Recognition of a helical site on bacterial acylphosphatase by an antibody Fv

A protein surface rich in glutamate, glutamine and arginine poses a chemical problem. These long, flexible side chains are well solvated, and a binder must compensate for the water it strips from them. The site considered here, on a bacterial acylphosphatase, is such a surface, largely helical and with a few nonpolar groups among the polar ones.

Target sequence: MQVRAQIHGRVQGVFFRAWTQETAQRLGLKGWVRNCQDGSVELLAQGSKEVLEEFLQHCRQGPPAAQVSGVETEWVETGVDYVNFSVRY

Starting antibody Fv: VH: QITLKESGPTLVKPTQTLTLTCTFSGFSLSTIGVSVSWIRQPPGKALEWLALITWVDFKSNNPSLKSRLTVTKDTSKNQVVLTMTNMDPVDTATYYCARSARLGLSDYWGQGTLVTVSS VL: DIQMTQSPSSLSTSVGDRVTITCRASQGIEDYLAWYQQKPGKAPKLLIYEADILQSGVASRFSGSGSGTDFTFTISSLQPEDVATYFCQQLYITSSTFGQGTKLEIK

Backbone model:
Amino acid sequence: MQVRAQIHGRVQGVFFRAWTQETAQRLGLKGWVRNCQDGSVELLAQGSKEVLEEFLQHCRQGPPAAQVSGVETEWVETGVDYVNFSVRY
Amino acid sequence: QITLKESGPTLVKPTQTLTLTCTFSGFSLSTIGVSVSWIRQPPGKALEWLALITWVDFKSNNPSLKSRLTVTKDTSKNQVVLTMTNMDPVDTATYYCARSARLGLSDYWGQGTLVTVSS
Amino acid sequence: DIQMTQSPSSLSTSVGDRVTITCRASQGIEDYLAWYQQKPGKAPKLLIYEADILQSGVASRFSGSGSGTDFTFTISSLQPEDVATYFCQQLYITSSTFGQGTKLEIK
Repeated sequence: MQVRAQIHGRVQGVFFRAWTQETAQRLGLKGWVRNCQDGSVELLAQGSKEVLEEFLQHCRQGPPAAQVSGVETEWVETGVDYVNFSVRY
Repeated sequence: QITLKESGPTLVKPTQTLTLTCTFSGFSLSTIGVSVSWIRQPPGKALEWLALITWVDFKSNNPSLKSRLTVTKDTSKNQVVLTMTNMDPVDTATYYCARSARLGLSDYWGQGTLVTVSS
Repeated sequence: DIQMTQSPSSLSTSVGDRVTITCRASQGIEDYLAWYQQKPGKAPKLLIYEADILQSGVASRFSGSGSGTDFTFTISSLQPEDVATYFCQQLYITSSTFGQGTKLEIK
């Protein structure tokens, strides 16, 4: 399974990407996270649906300094398999 | 048979640190998707979620109390420990630990332990 | 923080009556809502999760509905053993919150 998420709110400059990478790695998920020019954070994660749902719950909370105001998700099919969870620029 | 039991002091003085241990059986914190939560309930009042710790050692604390709370686990002993600093009489409550399945959903609860905070 | 507001705070009704309790979230939580029953002196018991899914072993007279911000818990025909306090809980974010509870009594 794979999910793309767009995370809105006070989510840049609060260690969100590093926190997301660490959380995804602990959960055994693959994919990436990046900052967007509009101030949001975008991620893509691959794993079992059960673990992806747990990951999204953590992301809706975010790291302590963040204030997440909304999370948009899209469940997608892919032909690309990621081998780690990385921060993109 | 899934069981959980809270243990620790039932009386503490203001400013002291509370340490509670949840001992459980019939499941493991190494099982995918499983977590243990701490919830409290002041007498006659609503339930308040305190903290959780997951199967991958991810930890989350109630933001209103987070500087006071520490949660740890020992998977080999089937134990989770809650530490809460600077206790105050308003923290008087029954403290529960619970197994949380999907997303912190508490499907099995301990019987709870009443902790009274008074001079 | 997501606030959960239950209505009514208390309710007294007769055996066989239909009981309705509502829960409102301060923001959208999709269907990440659970209902618990708590009898005096006991720990809570999970009844319903994902707003409308009955937990295994729970009587079919209990049901739930709703999504977004407005949720309803229903007992189709009240039984004497249903005297309890009922709580909703949001599970949308990791830092979950409970409603204040609805105390249900029988006349």

The prefixes H: and L: mark the antibody's heavy and light chains, and residues without a prefix belong to the target. Numbering is sequential along each chain. Nothing here was measured in the laboratory: structures and binding effects alike are computed predictions.

In the starting model, CDR-H2 meets T23, R26, V51, E54 and H58, while H:L103 of CDR-H3 lies against E53, E54 and Q57. The light chain engages E53, Q57, H58, R60 and Q61, mostly through CDR-L3. Each step applies one or more swaps to the incumbent, the best design so far, and is judged against it.

Step 1. L:T94L, in CDR-L3, is expected to reduce affinity greatly. The threonine rests against the target's H58 and hydrogen-bonds to it, whereas the leucine variant has no reliable modelled pose. Leucine is larger and lacks a hydroxyl, so either crowding or lost polarity could be responsible. The starting design remains the incumbent.

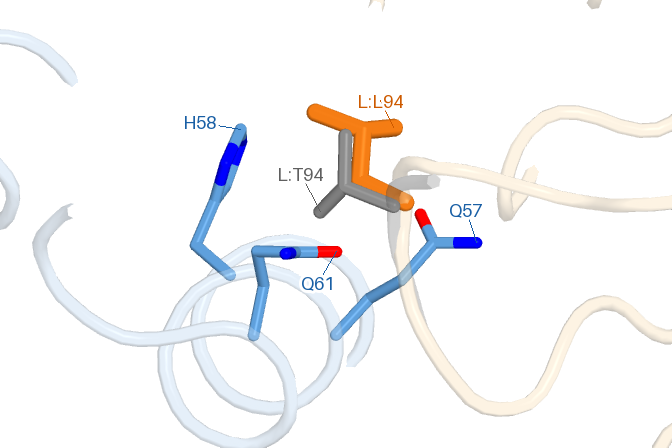
L:T94L beside Q57, H58 and Q61, with the old side chain in gray, the new one in orange and target residues in blue. Each close-up shows one of several predicted models, with close polar atoms joined by dashes; the text goes by what most predictions agree on, which may be fewer bonds.

Step 2. The combination of H:V34T, H:F58I and L:Y92F ranks better and becomes the incumbent. In CDR-H2, H:F58 lay against T23 and H58; the isoleucine keeps H58 and meets R26 and L27 in place of T23. A branched aliphatic group may suit the target's leucine and arginine stem, although no swap is tested alone here. Position H:34, in CDR-H1, has no persistent target contact in either form. L:F92 preserves the tyrosine's contacts with R60, while elsewhere L:Y32 loses its hydrogen bond to E53.

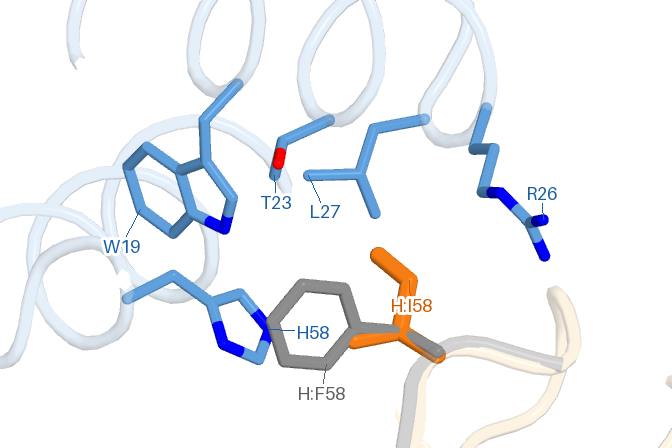
H:F58I among target residues W19, T23, R26, L27 and H58.

Step 3. L:F92Y, which returns tyrosine to this CDR-L3 position, is computed to be favorable and is carried forward. Both residues lie against R60 and hydrogen-bond to it through the backbone, so the contacts do not explain the preference. The hydroxyl may simply suit the polar surroundings. By inference, the gain in step 2 comes from one or both heavy-chain swaps.

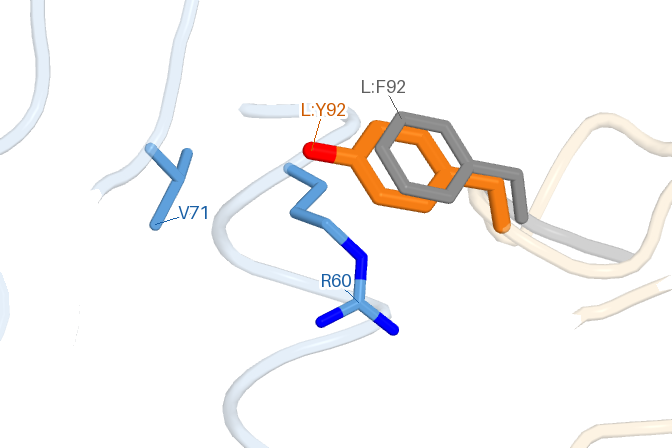
L:F92Y next to target residues R60 and V71.

Step 4. Together, H:G33M, H:I58V and L:S95W are predicted to destabilize the complex severely, and none is kept. In CDR-H1, H:G33 only grazes E50 and E54, whereas methionine presses on both and on V51. The shorter H:V58 retains R26 and H58 but gives up L27, and L:W95 keeps the serine's backbone hydrogen bond to Q61. The cost could lie in covering carboxylates with a nonpolar group, losing L27 or accommodating tryptophan. Added contact is evidently no guarantee of a better rank.

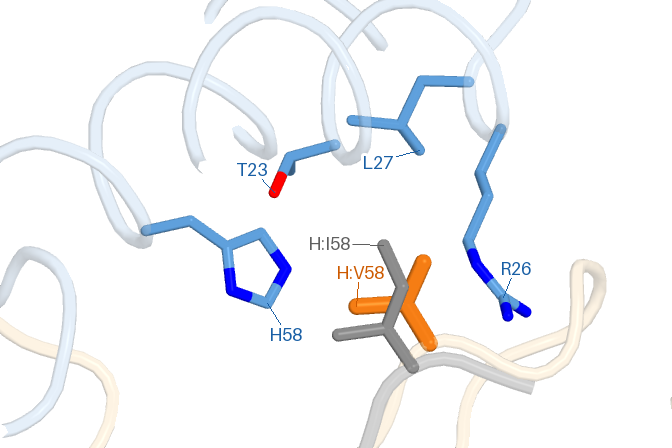
H:I58V with target residues T23, R26, L27 and H58.

Step 5. L:S95Y, in CDR-L3, ranks worse, so serine stays. The backbone hydrogen bond to Q61 disappears, leaving the tyrosine only a glancing contact there. A side chain can thus affect a backbone interaction, perhaps by shifting the loop. Size alone is an incomplete explanation, since tryptophan keeps that bond in step 4.

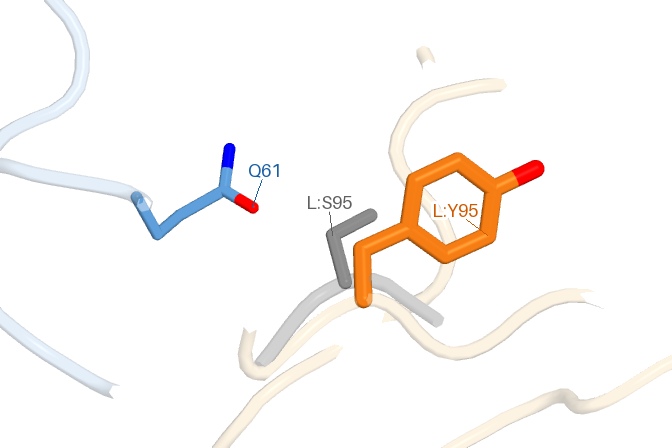
L:S95Y beside the target's Q61.

Step 6. L:Y92D is computed to be highly unfavorable and is discarded. Tyrosine offers R60 both packing and a backbone hydrogen bond; with aspartate, the antibody cannot be placed on the target with confidence. A carboxylate near arginine might seem attractive, but the result suggests that a broad ring serves this position better than an opposite charge.

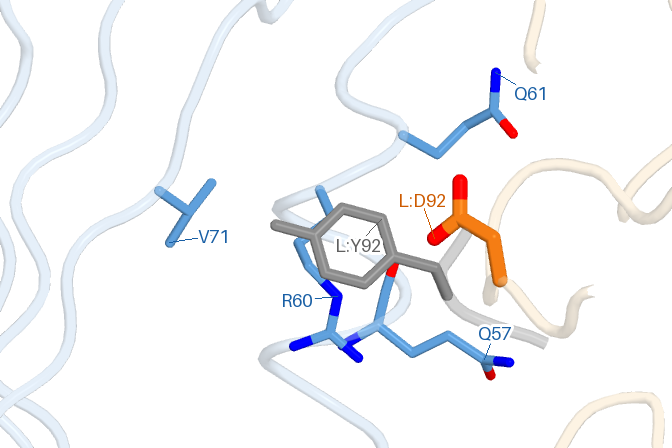
L:Y92D laid onto the earlier design's pose, near Q57, R60, Q61 and V71.

Step 7. A large reduction in affinity is expected from L:Y92M, and the incumbent stands. No dependable pose emerges to show what replaces the tyrosine's contacts with R60. Methionine is nonpolar but flexible, and it lacks the flat face that aromatic residues can present to arginine. Hydrophobicity alone appears insufficient here.

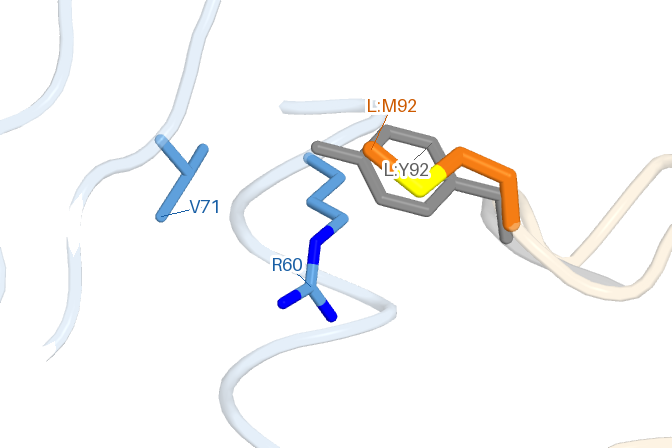
L:Y92M with target residues R60 and V71.

Step 8. The variant carrying H:V56I, H:L103S and L:Y92S ranks far worse and is set aside. In the incumbent, H:V56 leans on R26 and L:Y92 on R60, while H:L103 covers E54 and Q57 and forms a backbone hydrogen bond to Q57. The variant's binding geometry is uncertain. The serines remove considerable packing surface from both CDR3 loops, a plausible cause, though the effects cannot be separated.

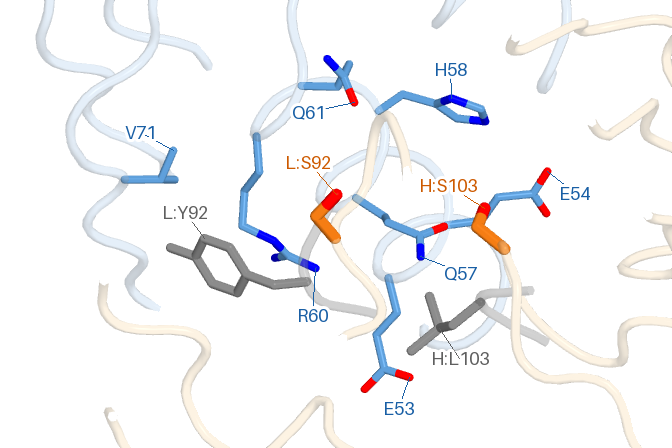
H:L103S and L:Y92S superposed on the earlier design's pose, with target residues including E53, E54, Q57 and R60.

Step 9. On its own, H:L103G is predicted to destabilize the complex greatly, so leucine is retained. Its packing against E54 and Q57 and its backbone bond to Q57 give way to a model with no trustworthy pose. Leucine probably covers the methylene groups of these polar side chains. Glycine cannot do so, and it may also loosen CDR-H3.

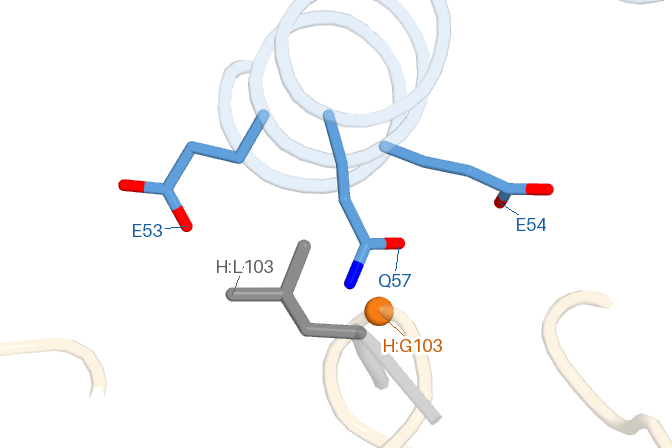
H:L103G placed in the earlier design's pose, facing E53, E54 and Q57.

Step 10. Pairing H:G33Y with H:I58Q is expected to reduce affinity sharply, and neither swap survives. The variant cannot be positioned reliably, so only the old contacts offer clues. Tyrosine adds bulk where glycine just brushes E50 and E54, and glutamine brings an amide where isoleucine fits against R26, L27 and H58. Either could be costly; as in step 4, these positions change together.

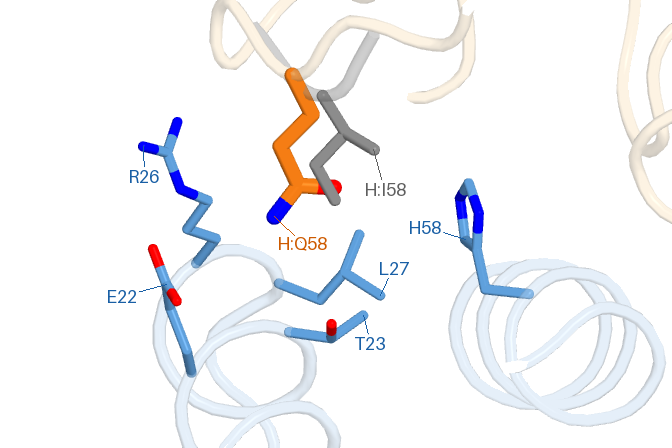
H:I58Q overlaid on the earlier design's pose, among E22, T23, R26, L27 and H58.

Step 11. H:G33Q, L:Y32W and L:Y92H are jointly computed to be very unfavorable, leaving the incumbent in place. L:Y32, in CDR-L1, and L:Y92 both lie against R60 beforehand, and no convincing pose is found afterward. The replacement rings differ in size and polarity and may fit the arginine poorly, but the glutamine introduced near E50 and E54 could also be responsible.

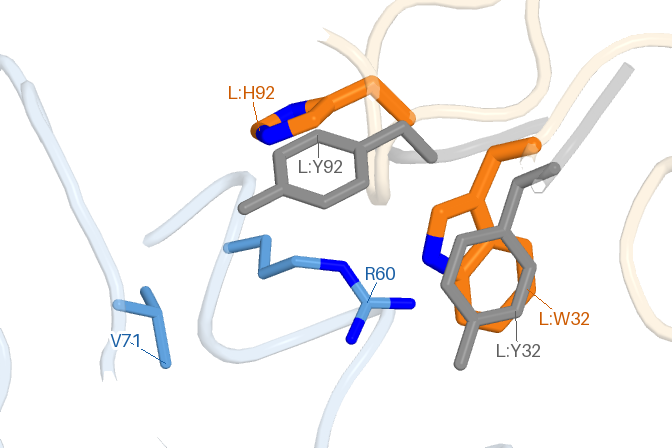
L:Y32W and L:Y92H laid onto the earlier design's pose, beside R60 and V71.

Step 12. H:D57S with L:I53T is predicted to stabilize the complex, and this variant becomes the incumbent. In CDR-H2, serine makes the same backbone hydrogen bond to R26 as aspartate. Position L:53, in CDR-L2, has no lasting contact with the target before or after. These contacts leave the gain unexplained; an indirect effect of removing a negative charge or a nonpolar side chain is possible.

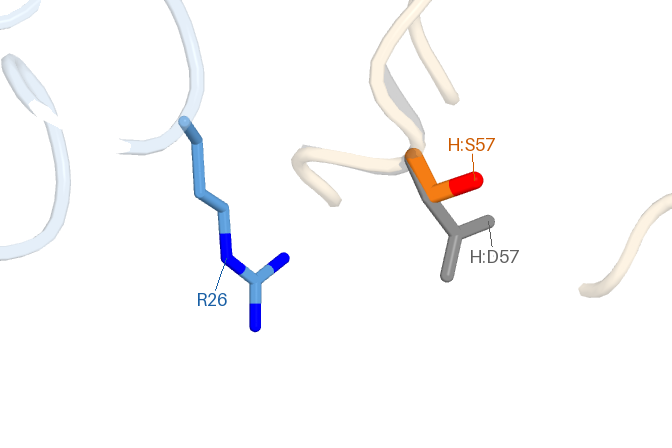
H:D57S next to the target's R26.

Step 13. With H:S57Q, L:Y32Q and L:Y92E, the design ranks far worse and is dropped. The incumbent holds R26 by a backbone bond from H:S57 and R60 with both tyrosines, whereas the variant's placement is unresolved. Removing both rings is a likely liability, and glutamate at L:92, like aspartate before it, shows no sign of compensating.

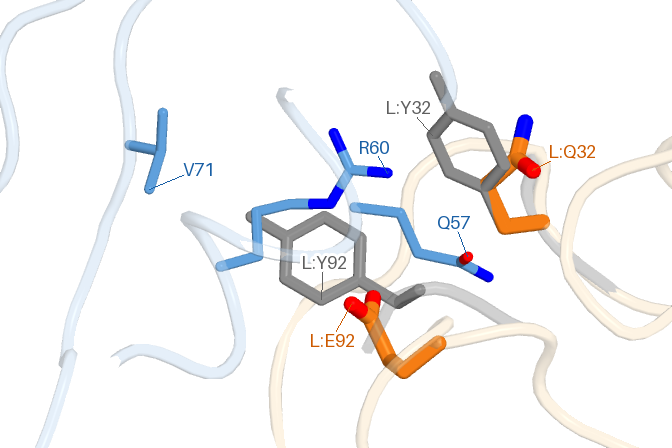
L:Y92E and L:Y32Q superposed on the earlier design's pose, near Q57, R60 and V71.

Step 14. H:V56I and H:L103S are expected to reduce affinity substantially, and both are rejected. H:I56 keeps the valine's packing with R26 and L27 and adds a backbone hydrogen bond to R26, while L:Y32 regains its bond to E53. H:S103, however, scarcely reaches Q57, where leucine spanned E53, E54 and Q57 and made a backbone bond. The new hydrogen bonds apparently cannot repay that loss, even with L:Y92 intact.

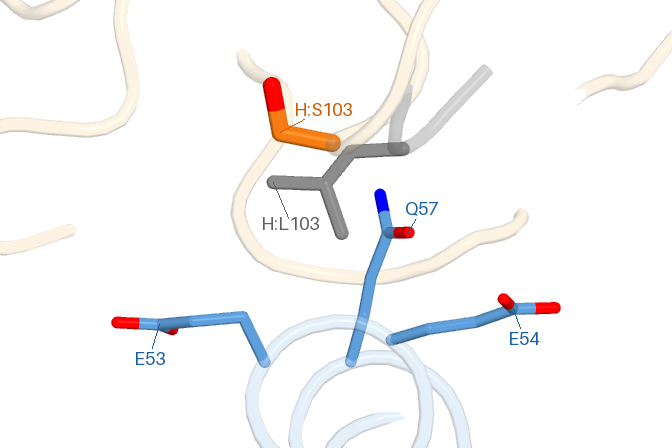
H:L103S facing target residues E53, E54 and Q57.

Step 15. Strong destabilization of the complex is predicted for H:W55Y, H:L103S and L:T94L together, so the incumbent is unchanged. In CDR-H2, H:Y55 keeps the hydrogen bond to E54 but rests on that residue instead of L27, and H:V56 also loses L27. H:S103 preserves the backbone bond to Q57 without the leucine's packing. L:L94 lies against Q57 and H58, as threonine does, and adds a backbone bond to Q61. Since the hydrogen bonds persist, lost packing is a reasonable explanation, although step 1 suggests that L:T94L may contribute too.

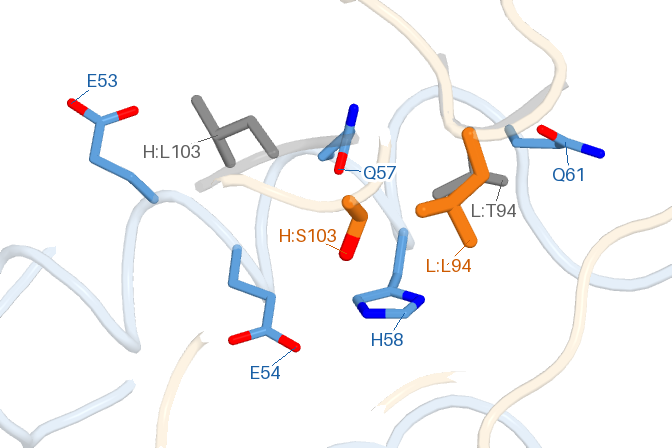
L:T94L and H:L103S with target residues E53, E54, Q57, H58 and Q61.

The best design in the series is that of step 12, which ranks far better than the start and differs from it by H:V34T, H:D57S, H:F58I and L:I53T. Its interface is modelled with confidence and includes a salt bridge from H:R102 to E53.

Final sequence: VH: QITLKESGPTLVKPTQTLTLTCTFSGFSLSTIGTSVSWIRQPPGKALEWLALITWVSIKSNNPSLKSRLTVTKDTSKNQVVLTMTNMDPVDTATYYCARSARLGLSDYWGQGTLVTVSS VL: DIQMTQSPSSLSTSVGDRVTITCRASQGIEDYLAWYQQKPGKAPKLLIYEADTLQSGVASRFSGSGSGTDFTFTISSLQPEDVATYFCQQLYITSSTFGQGTKLEIK

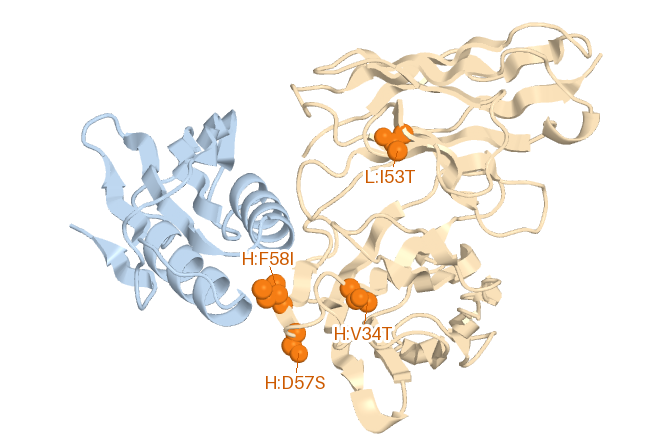
The whole final complex, with the target in pale blue, the binder in pale orange and side chains that differ from the start as orange spheres.

For this target, the predictions favor a binder that packs closely against polar side chains and supports that packing with backbone hydrogen bonds to R26, Q57, R60 and Q61. The clearest preferences, each tested by single swaps, are leucine at H:103 across E53, E54 and Q57, tyrosine at L:92 against R60, and the small polar L:T94 and L:S95 near H58 and Q61. Combined swaps give more tentative support to the nonpolar cluster of H:W55, H:V56 and H:I58 around L27, to tyrosine at L:32, to serine at H:57 and to glycine at H:33.

The predictions disfavor shrinking H:103, replacing the L:92 ring with an acidic or flexible side chain, and adding bulk at L:94 or L:95. In these models, extra hydrogen bonds do not rescue a design that has given up its central packing.